User: A phenylalanine at the end of a strand, followed by a proline and a methionine, stands out in this site on the ribosome maturation factor RimM from Campylobacterales. I have a 64-residue minibinder to go with it.

The target, possibly a single domain: MNSEFLEVAVVGKTVGLKGQLKLNNKSDFINQFKKGAVFYDKNSNEFEVESFDKAKLLIKFTGYNDIDSAKILTNKILYTTKADTIKNCKLKKDEFFYFDIIGCKIVENNQILGIVEDIEEFPMNHMLLIKTSDELTQKNMPKNFYIPYNDRYIISVDIKNKTIFSKDSIDILENS

The starting binder: MTEEEKEERRRRRWVIRKSPAKKEDGLRYFLSLERNYVYYKKKGNKRAAKMFSILLKLFLKREQ

Folding the sequences together gives this model.
Amino acid sequence: MNSEFLEVAVVGKTVGLKGQLKLNNKSDFINQFKKGAVFYDKNSNEFEVESFDKAKLLIKFTGYNDIDSAKILTNKILYTTKADTIKNCKLKKDEFFYFDIIGCKIVENNQILGIVEDIEEFPMNHMLLIKTSDELTQKNMPKNFYIPYNDRYIISVDIKNKTIFSKDSIDILENS
Amino acid sequence: MTEEEKEERRRRRWVIRKSPAKKEDGLRYFLSLERNYVYYKKKGNKRAAKMFSILLKLFLKREQ
Repeated sequence: MNSEFLEVAVVGKTVGLKGQLKLNNKSDFINQFKKGAVFYDKNSNEFEVESFDKAKLLIKFTGYNDIDSAKILTNKILYTTKADTIKNCKLKKDEFFYFDIIGCKIVENNQILGIVEDIEEFPMNHMLLIKTSDELTQKNMPKNFYIPYNDRYIISVDIKNKTIFSKDSIDILENS
Repeated sequence: MTEEEKEERRRRRWVIRKSPAKKEDGLRYFLSLERNYVYYKKKGNKRAAKMFSILLKLFLKREQ
């Protein structure tokens, strides 16, 4: 599967006689499902949107004009790319794409603590899963730890330099 | 969770937003940590359970 793919939706059941299907949106950007937009399956086959009814969540794909052809798409997982996401999806204030945060180094008090390996969702908080730096693991510190992504621990994010500045997260690392 | 399951989850979530440091009742935060600790302890997720126990310890130390 292409590493640049991001899941946006799962195609549901056919609706009506003319090729419409229910769309189970999985993305933060519902407005990307517009006429002419191209999405992919896991094998990189292309699917072009002919129409989308946002109120009813009904999508139609070019070339799938009847129930029999359209039902083949039921349960298909649709993907977009990171490139299309950057180009077409507008972030709100203080939002970042997951793919921009993953890979950032964590710097606290002029020390690199590690690199963001993953983002996990917990109730009321996203948690950054940090792969602890080799320097610190050689000093027998834990190989992984979490930093809650909130104002308590996160000072700022510099995407250009792939750096997240943190505070007090060393306490979490030392107790991990 | 396998690496494939982690990758699949990452593909479903695109946007992260920092939780604000609101002047909220600290009790709500404490109860959230406690609920998560109990949840992950019951699920057998030792890493997540330990993480929430650490956050609970640090929160209680701060409140003294």

How do they meet?

Expert: All structures and binding changes here come from computation, not experiment. The binder's third helix lies against that residue, the target's Phe122, while a long binder loop runs past the target's Phe29, Tyr98 and Tyr149. Each variant is compared with the template, the best design so far.

User: What does mutating the binder's Asn36 to Asp do?

Expert: Predicted affinity is about the same. In the second helix, Asn36 only grazes the target's Pro123. Asp sits against it more closely, but its charge finds no partner.

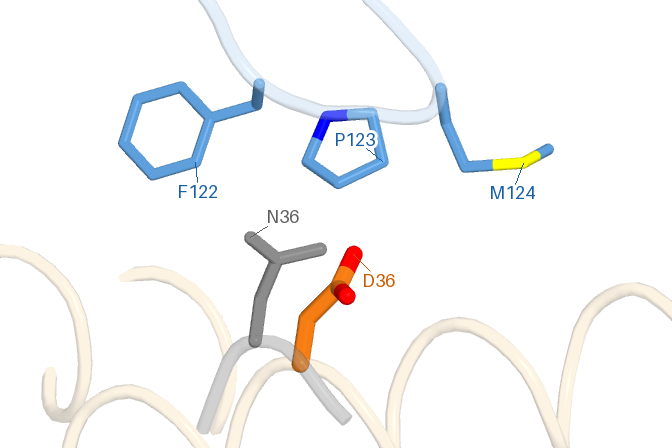
Asn36 to Asp near Phe122, Pro123 and Met124, with the old side chain gray, the new one orange and target residues blue. These views use one predicted model apiece and draw its polar contacts as dashes; the discussion ignores those that don't recur across predictions.

User: And Lys18 to Arg, in the loop?

Expert: Predicted binding hardly moves. Both residues lie along the target's Tyr149, Asn150, Asp151 and Ile154 and form a salt bridge with Asp151, though Arg lacks the hydrogen bond to Ile154's backbone.

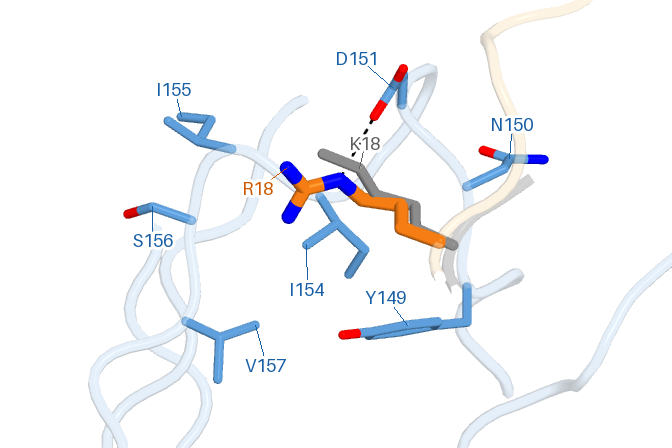
Lys18 to Arg, with target residues Tyr149, Asn150, Asp151 and Ile154.

User: What about Arg17 to Lys?

Expert: This leaves predicted affinity essentially unchanged. Either long, positive side chain rests against the target's Glu95, so the two seem interchangeable in this template.

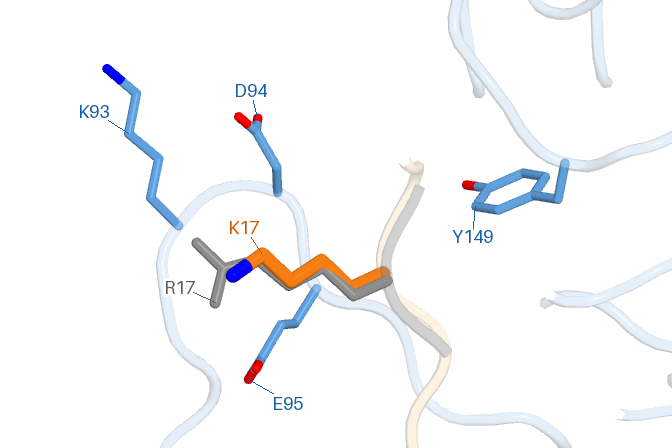
Arg17 to Lys beside the target's Asp94, Glu95 and Tyr149.

User: How does Phe52 to Ser fare, in the third helix?

Expert: The variant is predicted to bind about as tightly. The ring touches the target's Phe122 and Met127, whereas Ser makes no lasting contact. The binder's Met51 also covers that patch, which may make the ring dispensable.

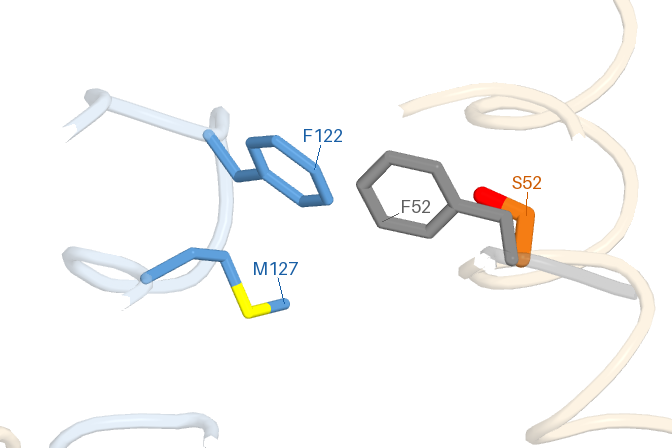
Phe52 to Ser, facing the target's Phe122 and Met127.

User: Ile54 to Phe, in the same helix?

Expert: Predicted affinity is lower, and the variant's placement is uncertain. Ile54 fits against the target's Ile172, Asn175 and Ser176. A rigid ring may be too bulky there, but without a reliable pose that remains a guess.

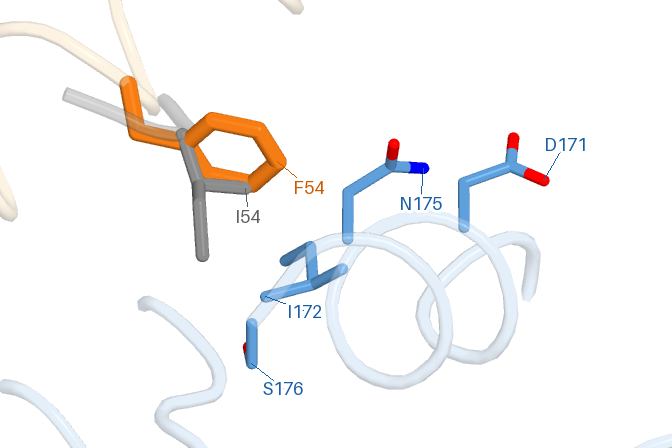
Ile54 to Phe, with the target's Asp171, Ile172, Asn175 and Ser176.

User: What happens with Lys18 to Phe?

Expert: Predicted affinity increases, and this variant becomes the template. Phe gives up the salt bridge to the target's Asp151 but still lies along Tyr149, Asn150, Asp151 and Ile154, and its backbone hydrogen-bonds to that of Asp94. Since Arg brings no gain, this surface may suit a flat ring better than a positive charge.

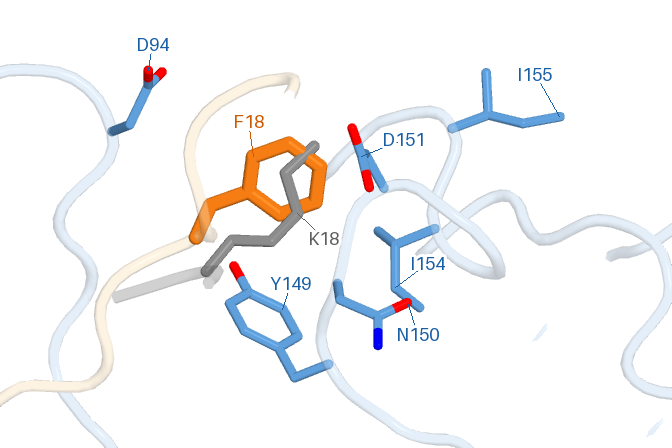
Lys18 to Phe among the target's Asp94, Tyr149, Asn150, Asp151 and Ile154.

User: And Ser19 to Phe, next door?

Expert: This is predicted to improve binding, so it joins Phe18 in the template. Ser19 has no stable contact once Phe18 is present. The new ring reaches the target's Met124, Asn125 and His126, and the backbone bond to Tyr149 seen in the starting design returns. A large side chain probably covers surface that Ser leaves open.

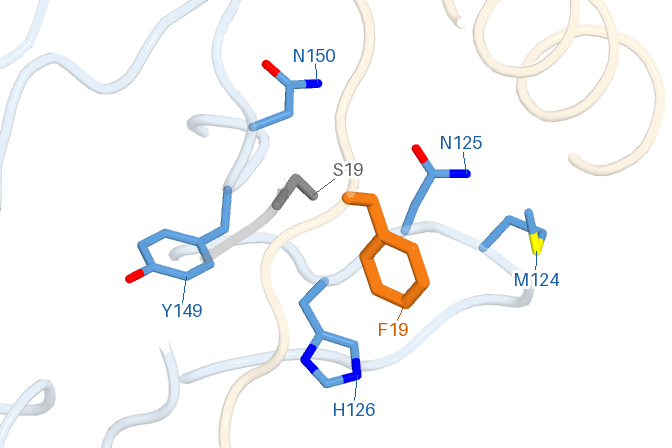
Ser19 to Phe, with the target's Met124, Asn125, His126 and Tyr149.

User: What does Ala21 to Val do, further along the loop?

Expert: It is expected to hurt considerably. Ala21 nestles against the target's Asn150 and Arg152, and its backbone hydrogen-bonds to Asp151 and Arg152. Val loses all contact with Arg152, suggesting that a branched side chain cannot sit so close.

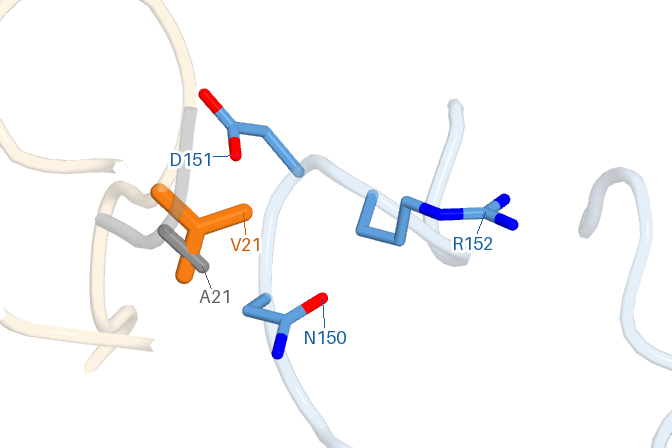
Ala21 to Val beside the target's Asn150, Asp151 and Arg152.

User: Suppose Phe19 goes to Glu?

Expert: Predicted affinity is much lower. Glu merely brushes the target's Tyr149, without the backbone bond or the packing on Met124, Asn125 and His126. Together with the Ser result, this points to a need for a large nonpolar side chain.

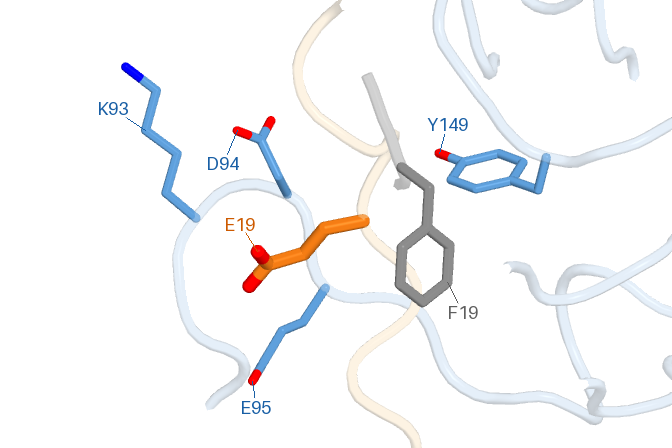
Phe19 to Glu near the target's Lys93, Asp94, Glu95 and Tyr149, with the old binder laid onto the new pose.

User: How about Val15 to Leu?

Expert: The variant is predicted to bind more weakly. Val15, in the loop, sits among the target's Asp28, Phe29, Leu91 and Glu95. Leu gains Phe97 but loses Leu91 and the backbone hydrogen bond to Asp28. Both side chains are hydrophobic, so shape is the likely issue.

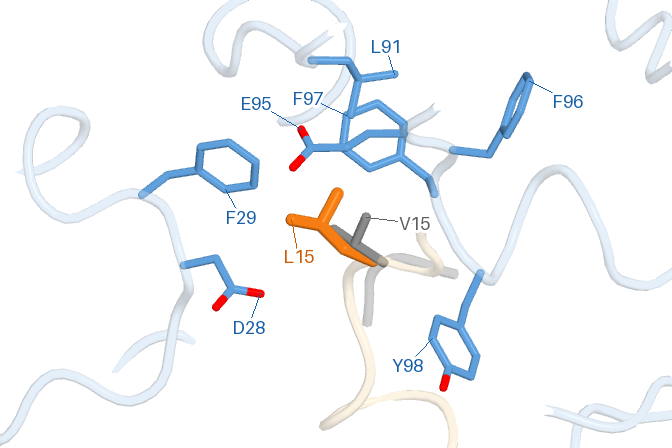
Val15 to Leu amid the target's Asp28, Phe29, Leu91, Glu95 and Phe97.

User: And its neighbor, Trp14 to Ile?

Expert: Predicted affinity decreases. The backbone hydrogen bond to the target's Tyr98 survives, but the packing against that residue disappears. Ile presumably cannot replace the broad face of the indole ring.

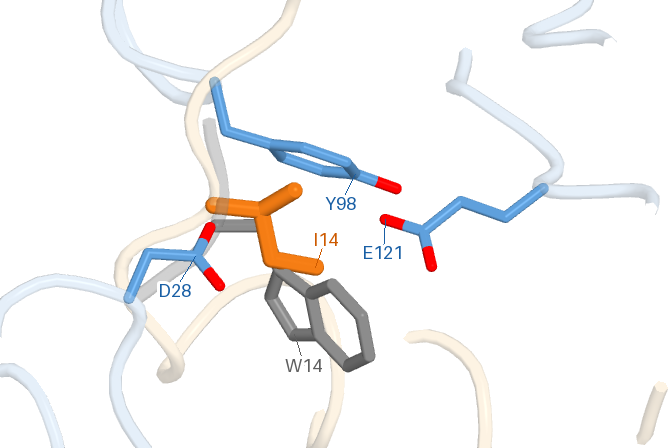
Trp14 to Ile, with the target's Asp28, Tyr98 and Glu121.

User: What comes of Arg11 to Lys, in the first helix?

Expert: That mutation is predicted to impair binding. Arg11 leans on the target's Met1 and makes a backbone hydrogen bond with Glu7, while Lys only skims Glu7. The charge is the same, so Arg's reach and flat tip may be what matters.

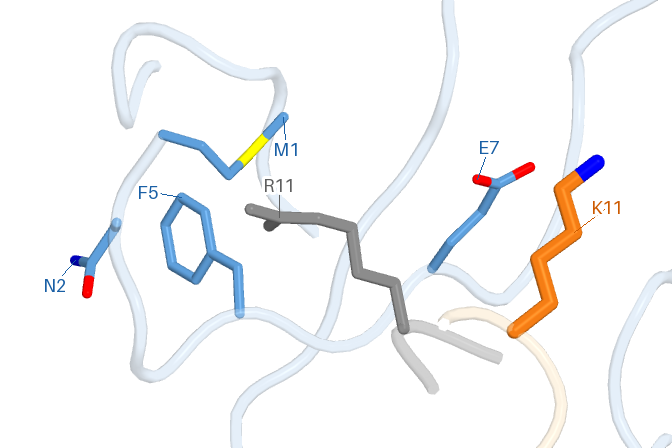
Arg11 to Lys near the target's Met1, Asn2, Phe5 and Glu7.

User: What about Lys22 to Glu, in the loop?

Expert: Predicted affinity stays level, and the template keeps Lys. Glu replaces a like-charge approach to the target's Lys167 with salt bridges to Lys167 and Arg152, and retains the backbone bond to Asp151. However, the binder's Phe19 loses its bond to Tyr149, which might offset the gain.

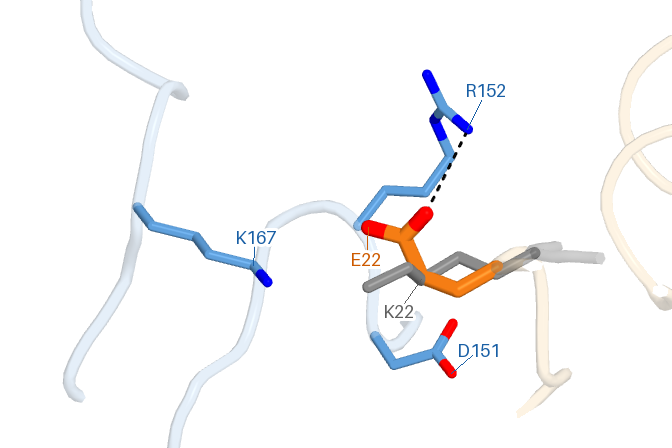
Lys22 to Glu, with the target's Asp151, Arg152 and Lys167.

User: And Val15 to Ile?

Expert: No real change in binding is predicted, so Val stays. Like Leu, Ile gains the target's Phe97 and loses the backbone bond to Asp28, but it keeps Leu91. Branching close to the backbone, shared by Val and Ile, may preserve that fit.

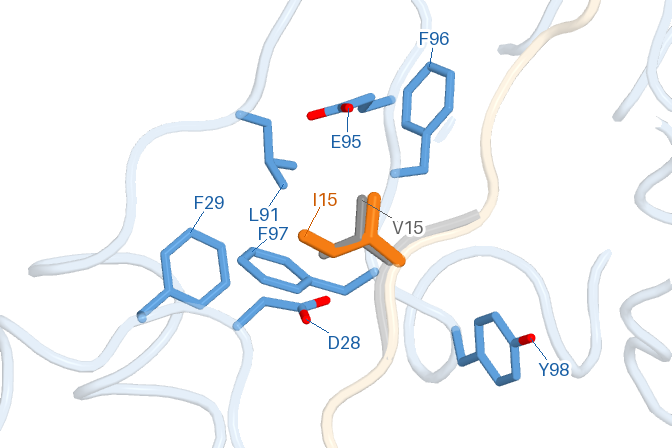
Val15 to Ile amid the target's Asp28, Phe29, Leu91, Glu95 and Phe97.

User: What does Tyr29 to Asn do, in the binder's second helix?

Expert: Predicted affinity decreases sharply. Tyr29 lies against the target's Arg152, as aromatic rings often do with arginine, and the shorter Asn holds no contact. The binder's distant Arg13 also leaves the target's Leu6, Phe29 and Gln32, so the effect may extend beyond one pairing.

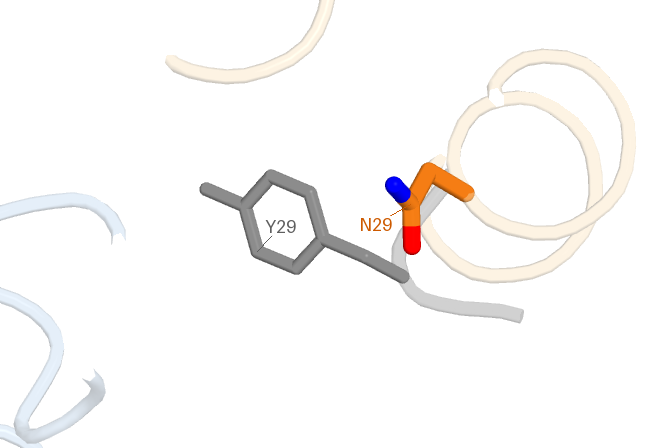
Tyr29 to Asn, with the old binder laid onto the new pose and no target residue near enough to draw.

User: And Arg62 to Leu, late in the third helix?

Expert: This variant is predicted to bind far more weakly. Arg62 rests against the target's Asp168, whereas Leu touches Arg152 instead, and the binder's Ala21 loses its backbone bond to Arg152. A positive side chain plausibly suits the acidic neighbor, and Leu may disturb how Arg152 meets the loop.

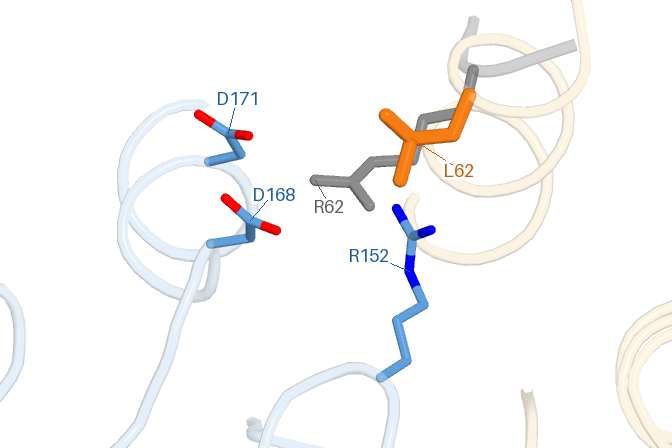
Arg62 to Leu, with the target's Arg152, Asp168 and Asp171.

User: What about Phe52 to Tyr?

Expert: Predicted affinity is far lower. Tyr keeps the target's Phe122 but loses Met127, and the binder's Arg17 loses the target's His126. Ser is tolerated in the starting design, so lost packing alone is a poor explanation. The added hydroxyl may not fit, though the contacts do not settle this.

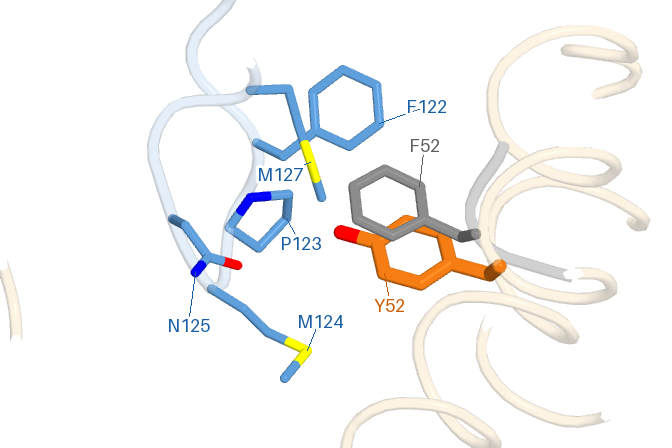
Phe52 to Tyr beside the target's Phe122, Pro123, Met124 and Met127.

User: Which design comes out best overall?

Expert: The one carrying Lys18 to Phe and Ser19 to Phe. Its predicted affinity is much higher than the starting design's, and its modelled interface is confident.

Its sequence: MTEEEKEERRRRRWVIRFFPAKKEDGLRYFLSLERNYVYYKKKGNKRAAKMFSILLKLFLKREQ

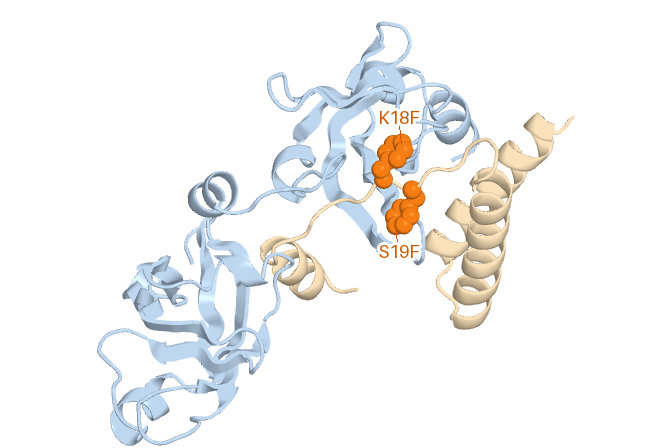
The final complex, with the target pale blue, the binder pale orange and the side chains that differ from the start as orange spheres.

User: So what does this target want from a binder?

Expert: The predictions favor a closely fitted loop, with Phe18 along the target's Tyr149 to Asp151, Phe19 against Met124 to His126, and Trp14 on Tyr98. They prefer Val or Ile at binder position 15 and a small Ala at 21. In the helices, they favor Arg11 by the target's Met1 and Glu7, Tyr29 on Arg152, Ile54 on Ile172 and Arg62 by Asp168.

They argue against extra bulk at binder positions 21 and 54, Leu at 15 or 62, Glu at 19, Tyr at 52, and shrinking residues 11, 14 or 29. The new salt bridges at position 22 bring no predicted gain, while both improvements come from aromatic rings in the loop.